# An antibody Fv against a DUF2007 domain

The binder covers a patch on a DUF2007 domain-containing protein from Alphaproteobacteria. The patch comprises a strand, loop and helix near the target's N-terminus, together with a helix end and tail at its C-terminus. All structures and binding outcomes here come from computation, and none has been measured.

Target sequence: MHTVLTTNDPVKLSYAQALLTDSGIESVVADGFTSVVEGSLGILPRRLMVLHEDGEAALGLLRDAGIVTP

Starting design: VH: QVQLQQSGPGLVKPSQTLSLTCGISGDSINKRFSVWNWLRQSPSRGLEWLGRTFYLSSWLNDYAVSMKSRITINPDTSRNQFSLQLNSVTPEDTAVYYCARGGWSRKNPYIYAFDVWGRGTLVTVSS VL: QSVLTQPPSASGTPGQRVTISCSGSSSNIGTENVNWYQQVPGKPPKLLIYYNNRRPSGVSDRFSGSKSGTSASLAISGLQSEDEADYYCEAQDLKTTLFVFGGGTKLTVL

The predicted pose of the binder on its target:
């Protein structure tokens, strides 16, 4: 699995997932749980993940839509 | 052309509830991925995002962490408007309050930019 | 204190190019896109630049934005008297409140 977006914004996450689905790319949402030390934040970001083979295609779509930074 | 019309009282006493309404013309409040925000601006704090309401498969809210215990934002789909309630106000809540549209569209990729603003409402919290 | 840091003021003469900086961190500008707003006194903010460097319809190409690392910059070329306003940067933040703003820069045209 490959992470293509990390965000604490549910609207951005929902839109990104819809875009990938429309392009035939399967995705899953995981908690933004990282083992980096101090996840003492009140809000943890979530991760949008795709299969490794879909990683470059998914990132390309999300960049073209302005969801992730080029 | 989308416009936002704000209304509500400009003077509120300490410990009471601040209440404002934002009407929407030229757009629908329940349009998916469109987001309806409240912000405020004061000389001491500058611009602050307070929270938002939006419709995906149901109505949801996000609130600034500092405001969470006191703030409520409600949509009213029948009137195409949304409201702000801020409880237990103090003089530090004195500010110009704005409603604003945000969100994402394939036609206009204004990702989470506040692209349409109301005119602002000065709310003074004073005895 | 604002999460994003801007100089409190900037100035230039008509025809000059002026830049306004915005300094953030890895949790905001380092990972998220930057928006800029122009605020004329007595009016609400107006979206000027979004997605780091894009202009909404109706915004002059004299305004441009850029981002590098954890910093962003707004540039105004061919400065005009009507550019006298406050300018704010804004970004999403992964660690704190969802949206954070700069403290604003008052631009004076001399």
């Amino acid at each position: 699995m490959h992470t293509v977006l990390t965000t604490n914004d549910p609207v951005k996450l929902s839109y990104a997932q819809a875009l990938l689905t429309d392009s035939g790319i399967e995705s899953v949402v995981a908690d933004g749980f990282t083992s980096v030390v101090e996840g003492s934040l009140g809000i943890l970001p979530r991760r949008l993940m795709v299969l490794h083979e879909d990683g470059e295609a998914a990132l390309g779509l999300l960049r073209d839509a302005g969801i992730v930074t080029p | 052309q989308v416009q936002l019309q704000q209304s509500g009282p400009g003077l509120v006493k300490p410990s009471q509830t601040l209440s404002l309404t934002c009407g929407i013309s030229g757009d629908s409040i329940n349009k998916r991925f469109s987001v309806w925000n409240w912000l405020r601006q004061s000389p001491s704090r500058g611009l602050e995002w307070l929270g938002r309401t939006f419709y995906l498969s149901s109505w949801l809210n996000d609130y600034a962490v500092s405001m969470k215990s006191r703030i409520t934002i409600n949509p009213d789909t029948s009137r195409n408007q949304f409201s702000l309630q801020l409880n237990s106000v103090t003089p530090e809540d004195t500010a110009v309050y704005y409603c604003a549209r945000g969100g994402w569209s394939r036609k206009n990729p204004y990702i989470y930019a506040f692209d349409v603003w109301g005119r602002g409402t000065l709310v003074t919290v004073s005895s | 204190q604002s999460v994003l840091t801007q100089p409190p003021s900037a100035s230039g003469t008509p025809g000059q190019r002026v830049t306004i900086s915005c300094s953030g961190s890895s949790s905001n500008i380092g990972t998220e896109n930057v928006n800029w707003y122009q605020q004329v006194p007595g009016k609400p903010p107006k979206l000027l630049i979004y997605y780091n460097n894009r202009r909404p319809s109706g915004v002059s190409d004299r305004f441009s934005g850029s981002k590098s690392g954890t910093s962003a910059s707004l540039a105004i070329s061919g400065l005009q008297s009507e550019d006298e306003a406050d300018y704010y940067c804004e970004a999403q933040d992964l660690k704190t409140t969802l949206f954070v703003f700069g403290g604003g820069t008052k631009l004076t045209v001399l």

HC and LC mark the binder's heavy and light chains, each numbered sequentially rather than by an antibody scheme. Every design is made from, and compared with, the working design, which is the best so far.

1. HC F54 in CDR-H2 rests on target V11, while HC S105 grazes target Y15 and LC F99 grazes target D9. What does HC F54L/S105I with LC F99V do? The design is predicted to bind far worse, and no reliable pose emerges. Losing the ring against V11 is a plausible cause, but the three mutations cannot be separated.

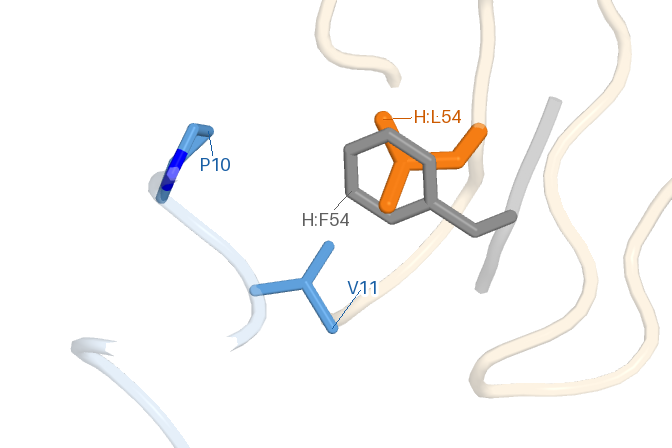
HC F54L beside target P10 and V11, with the old side chain gray, the new one orange and target residues blue. Throughout, dashed lines are the polar contacts of just the one model drawn; a bond that most other predictions lack is treated as absent in the text.

2. What happens when HC F54M alone replaces the ring on target V11? It is predicted to diminish binding, and the complex cannot be modelled with confidence. Methionine is also hydrophobic, so the site probably needs the broad, rigid face of an aromatic ring.

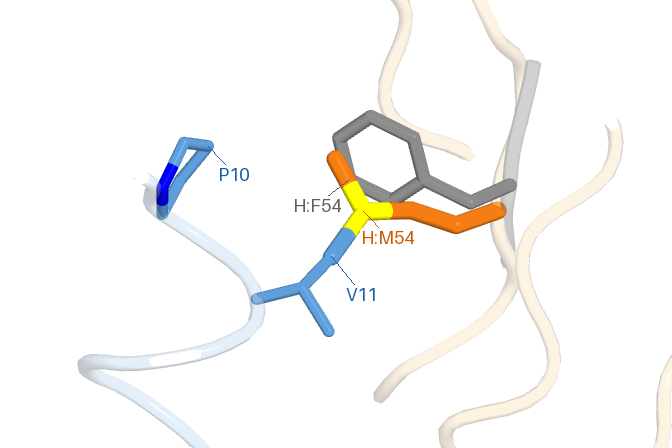
HC F54M near target P10 and V11.

3. HC F33 in CDR-H1 lies against target S14 and Y15. In CDR-L3, LC D93 and L94 hydrogen-bond through their backbones to target N8, and L94 also leans on target T7. How does HC F33L with LC D93N/L94M fare? It is far inferior by the score and has no dependable pose. Leucine may cover the helix less well than a ring, though the LC mutations could equally be responsible.

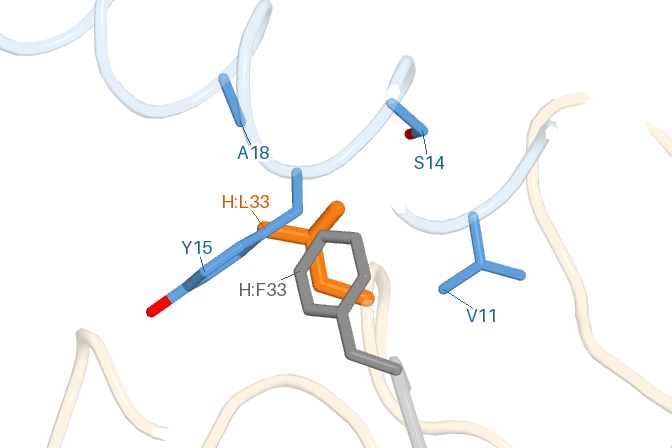
HC F33L with target V11, S14, Y15 and A18.

4. In CDR-H3, HC I111 has no lasting target contact and HC Y112 brushes target D9, while LC K95 brushes target L41. Does HC I111L/Y112F with LC K95G matter? Predicted binding is about the same, so the working design stands. HC L111 now meets target I67, HC F112 meets target V11 and K12, LC G95 skims target N8, and LC N33 settles against target T69. The backbone bond from LC L94 to N8 disappears, perhaps offsetting the added packing.

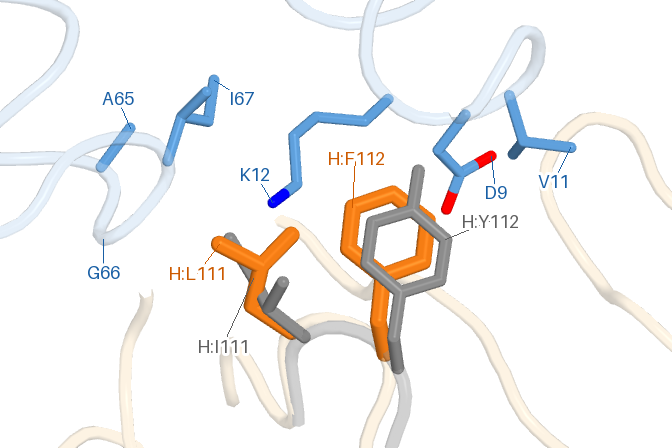
HC I111L/Y112F among target D9, V11, K12 and I67.

5. LC L94 has its side chain on target T7 and its backbone bonded to target N8. What follows from LC L94Q? The score hardly moves, and the mutation is not kept. Glutamine instead hydrogen-bonds to the backbone of target T6, and LC K67 comes to rest on target T69. This edge of the site seems to accept either polar or nonpolar contact.

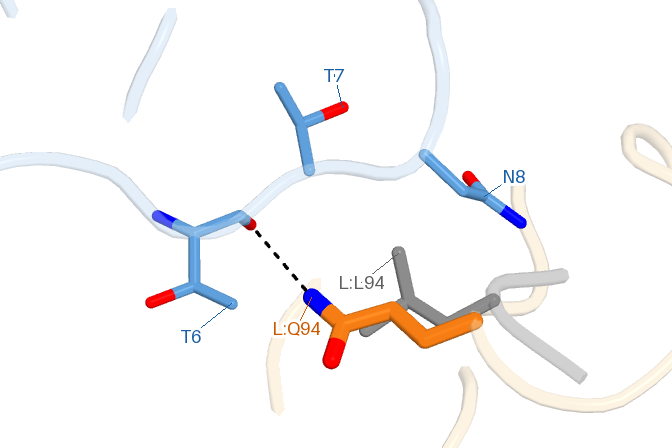
LC L94Q beside target T6, T7 and N8.

6. HC W104 in CDR-H3 sits against target Y15. What is the effect of HC W104Y? It is predicted to boost binding and becomes the working design. Tyrosine retains Y15 and also reaches target V11, K12 and I67. The smaller ring probably fits between the helix and the tail more easily than tryptophan does.

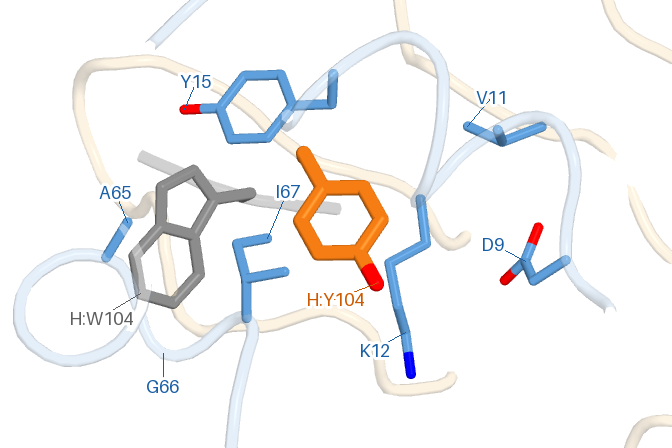
HC W104Y among target V11, K12, Y15 and I67.

7. HC Y104 now touches target V11, K12, Y15 and I67. What if HC Y104F removes its hydroxyl? Predicted binding is essentially unchanged, and tyrosine stays. Phenylalanine has the same neighbours, and HC Y112 gains packing on target K12. Lost are a backbone hydrogen bond from HC S105 to Y15 and a salt bridge from HC R106 to target D22. The ring appears to matter more than the hydroxyl.

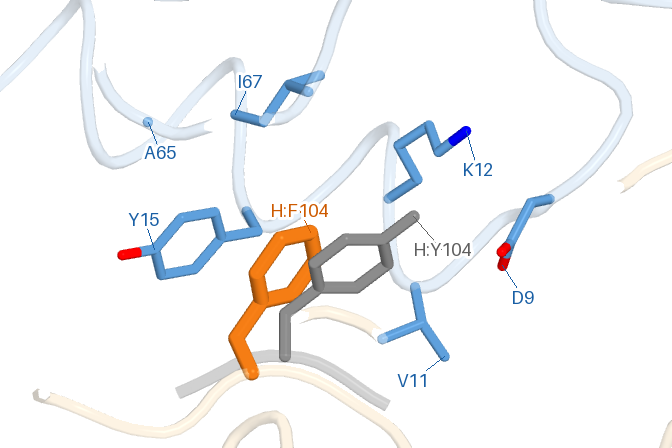
HC Y104F among target V11, K12, Y15 and I67.

8. HC F33 covers target S14 and Y15, HC G102 has no consistent contact, and HC Y104 lies between the target's helix and tail. How does HC F33Y/G102E/Y104F compare? It scores about level and is set aside. HC Y33 preserves the old contacts, HC F104 holds only Y15, and the HC S105 and R106 bonds are lost again. HC E102 also puts a negative charge near target D9, so the contacts do not explain why there is no net cost.

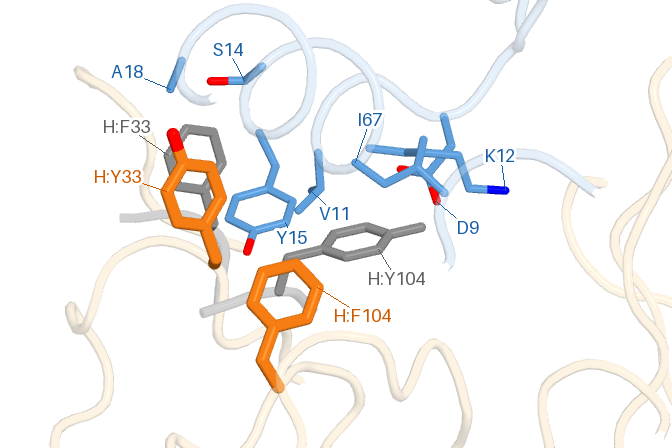
HC F33Y/Y104F with target V11, K12, S14, Y15 and I67.

9. LC E32 in CDR-L1 forms a salt bridge with target K12. What comes of LC E32N? The design is predicted to bind about as well, and glutamate is retained. Asparagine hydrogen-bonds to K12, while HC R106 picks up contact with target L19. A neutral acceptor apparently serves this lysine about as well as a charged one.

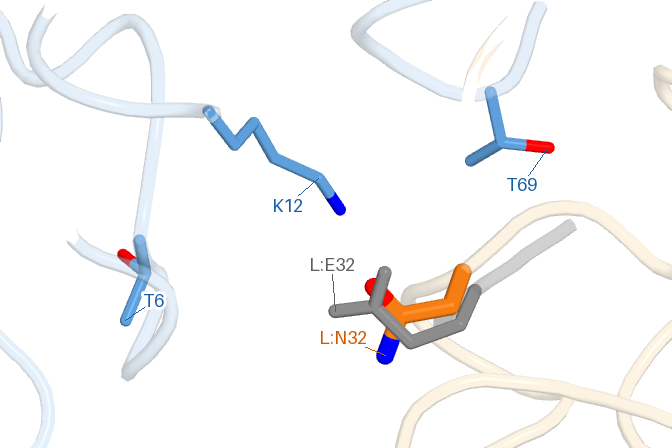
LC E32N near target T6, K12 and T69.

10. HC Y104 contacts target V11, K12, Y15 and I67. LC Q92 hydrogen-bonds to target D9 and K12, and LC L98 lies over target N8 and D9. What does HC Y104I with LC Q92R/L98S do? It is predicted to diminish binding sharply, leaving no trustworthy pose. Arginine could repel K12, and isoleucine and serine offer less packing surface, but no single cause is isolated.

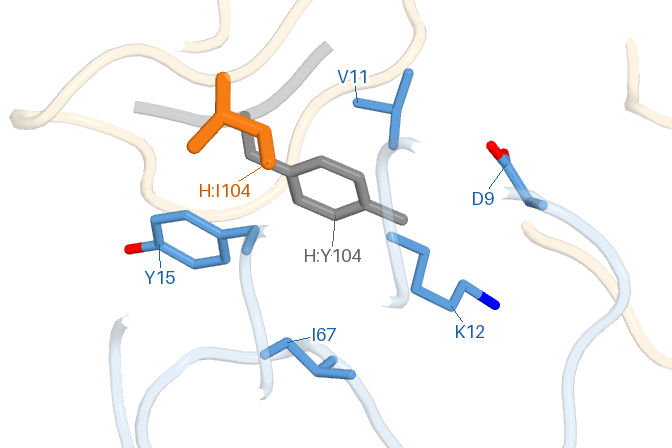
HC Y104I with target V11, K12, Y15 and I67.

11. Along the target helix, HC R32 skims A18, HC F33 covers S14 and Y15, and HC L56 meets S14. HC P109 lightly touches target Y15 and A65. Where does HC R32I/F33V/L56P/P109T land? It is far inferior by the score, with its placement uncertain. Valine may be too small to replace the ring, and adding one proline while removing another may reshape two loops.

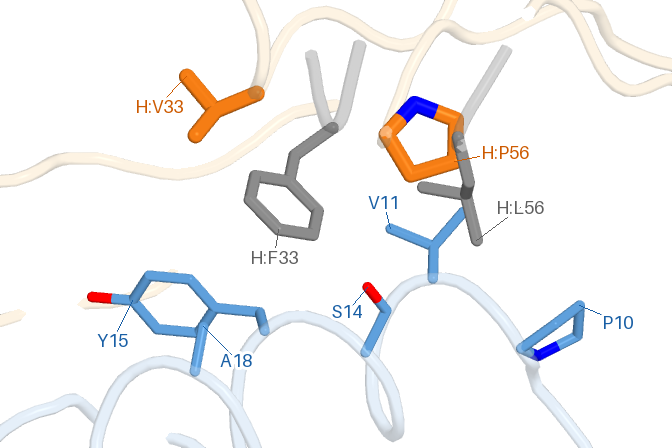
HC F33V/L56P beside target S14, Y15 and A18.

12. HC R52 forms a salt bridge with target D9, HC Y104 sits by target Y15 and I67, HC Y110 rests on target A65, and LC L98 covers target N8 and D9. What results from HC R52K/Y104N/Y110R with LC L98M? This design is predicted to bind much worse and yields no convincing complex. Polar asparagine seems ill suited to the nonpolar site around position 104, and lysine may not reproduce arginine's pairing with D9. Any of the four could contribute.

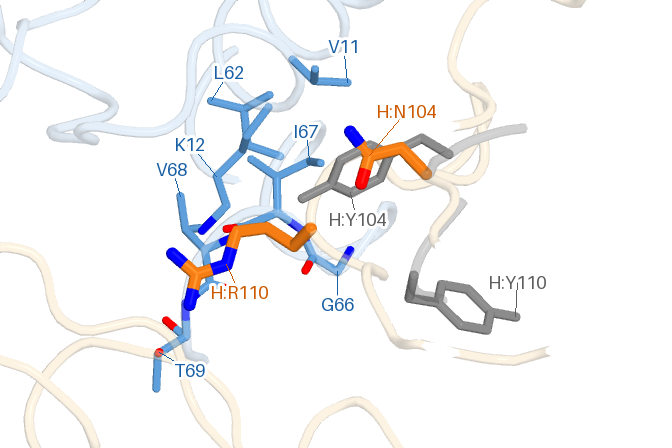
HC Y104N/Y110R laid onto the earlier design's pose, near target V11, K12, G66 and I67.

13. HC Y110 rests on target A65. LC T31 bonds through its backbone to target T69, and LC T96 grazes target I43. LC Y51 in CDR-L2 hydrogen-bonds to the backbone of target R63 and V68 and lies against target G66 and P70. How does HC Y110H with LC T31V/Y51Q/T96V perform? It is superior by the score, and all four mutations are carried forward. HC H110 keeps A65 and adds a hydrogen bond to target Y15, while LC Q51 keeps G66 and bonds to the A65 backbone. LC V31 only brushes T69, and LC V96 makes no lasting contact. Smaller polar side chains may suit this helix end, though the credit belongs to the set.

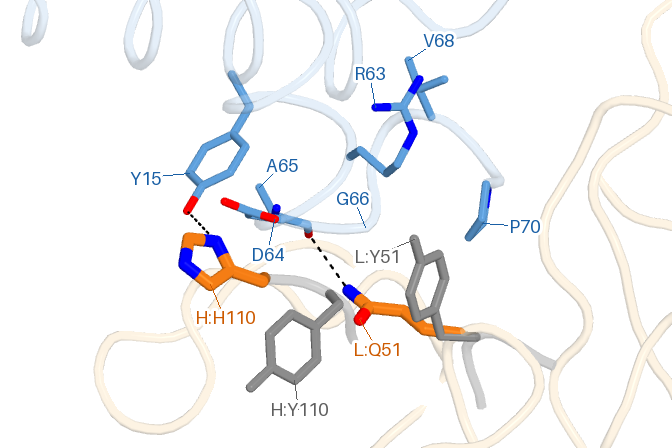
HC Y110H and LC Y51Q with target Y15, R63, A65, G66, V68 and P70.

14. HC F33 covers target S14 and Y15, and HC F54 now covers target P10 and V11. LC E32 pairs with target K12, and the backbone of LC D93 bonds to target N8. What about HC F33Y/F54M with LC E32R/D93E? The combination is predicted to bind far worse, and no pose is credible. F54M was already unfavorable alone, and arginine would face the like charge of K12. F33Y is a weaker suspect, having been tolerated in design 8.

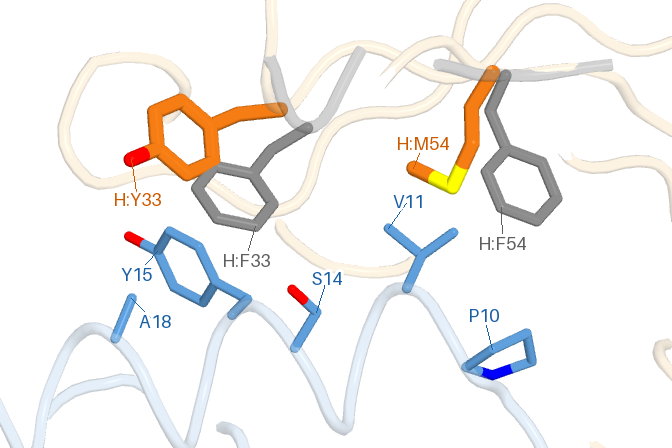
HC F33Y/F54M laid onto the earlier design's pose, by target P10, V11, S14 and Y15.

15. In the working design, HC Y104 touches target Y15 and I67, while HC L60 and R106 make no persistent contact. What does HC L60G/Y104F/R106P bring? It is predicted to bind better and takes over as the working design. HC F104 adds target K12 to its neighbours, and HC Y112 packs there too. HC H110 trades its contacts with target Y15 and A65 for a hydrogen bond to the target D64 backbone. HC G60 and P106 still make no steady contact. Since Y104F alone was neutral earlier, they may help through loop shape, but that is untested.

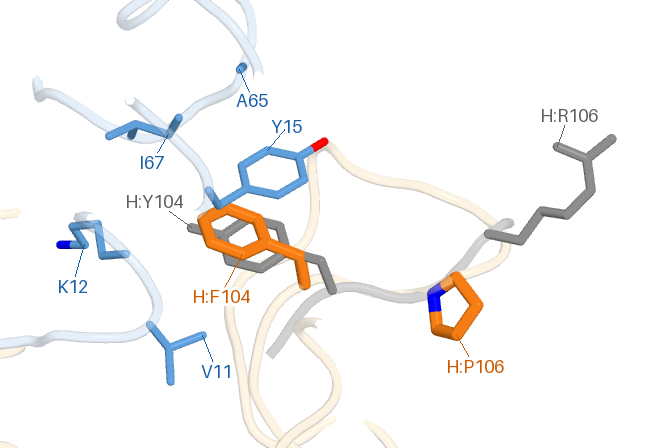
HC Y104F/R106P with target K12, Y15, A65 and I67.

16. LC F99 in CDR-L3 currently has no regular target contact. Does LC F99Y change anything? Predicted binding holds about steady, and phenylalanine remains. Tyrosine just reaches target D9, while HC H110 regains target A65 and LC K67 packs against target T69. These contacts are probably too peripheral to matter much.

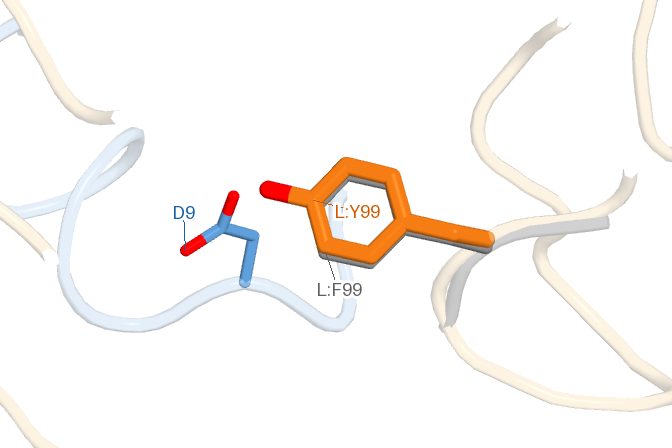
LC F99Y near target D9.

17. HC F54 lies over target P10 and V11. How does HC F54Y fare? It is neither superior nor inferior by the score and is not adopted. Tyrosine keeps V11 but no longer packs on P10. Set beside the methionine result, this suggests that the aromatic ring is what counts.

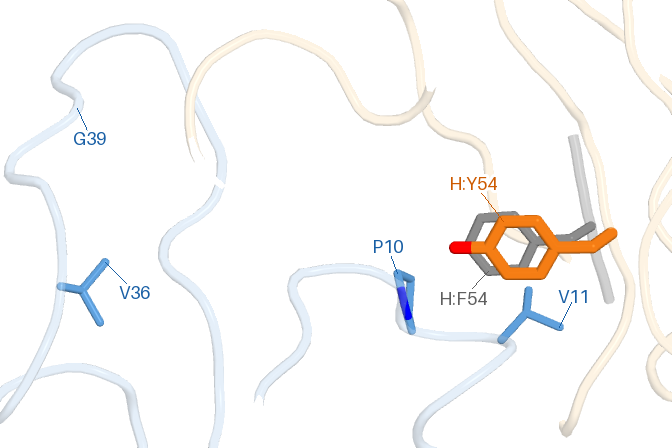
HC F54Y with target P10, V11, V36 and G39.

The best design overall is design 15, which carries HC L60G/W104F/R106P/Y110H and LC T31V/Y51Q/T96V relative to the start. It is predicted to bind far better than the starting design, although its modelled interface is only moderately confident.

Final design: VH: QVQLQQSGPGLVKPSQTLSLTCGISGDSINKRFSVWNWLRQSPSRGLEWLGRTFYLSSWGNDYAVSMKSRITINPDTSRNQFSLQLNSVTPEDTAVYYCARGGFSPKNPHIYAFDVWGRGTLVTVSS VL: QSVLTQPPSASGTPGQRVTISCSGSSSNIGVENVNWYQQVPGKPPKLLIYQNNRRPSGVSDRFSGSKSGTSASLAISGLQSEDEADYYCEAQDLKVTLFVFGGGTKLTVL

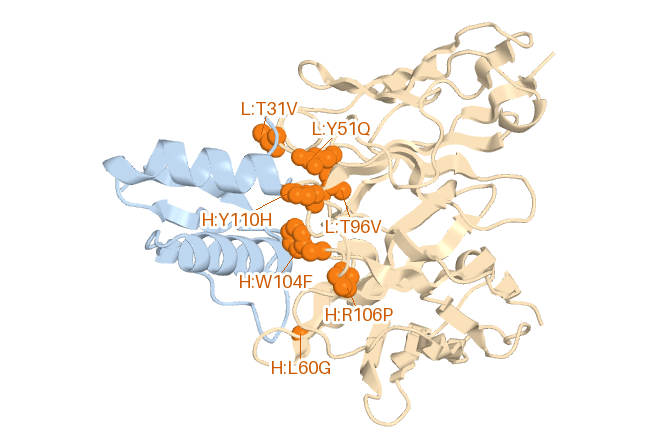
The whole final complex, with the target pale blue, the binder pale orange and side chains that differ from the start as orange spheres.

The predictions favor aromatic rings against the target helix spanning P10 to Y15. Phenylalanine or tyrosine suits HC 54 over V11 and HC 33 over S14 and Y15. At HC 104, between target K12, Y15 and I67, either is preferred to tryptophan, and the switch to tyrosine is the only gain traced to one mutation.

The target's charged residues call for complementary partners. Target D9 is met by HC R52, HC Y112 and LC Q92, while target K12 takes acceptors at LC 92 and LC 32, where glutamate or asparagine serves. CDR-L3 covers target T7 and N8 through LC D93, L94 and L98. Toward the C-terminus, the favored design uses modest polar side chains, with HC H110 at the target D64 backbone, LC Q51 on G66, and LC N33 and K67 at T69.

The clearest thing to avoid is losing the ring at HC 54. The predictions also disfavor nonaromatic residues at HC 33 or 104 and arginine near target K12, though those were seen only alongside other mutations.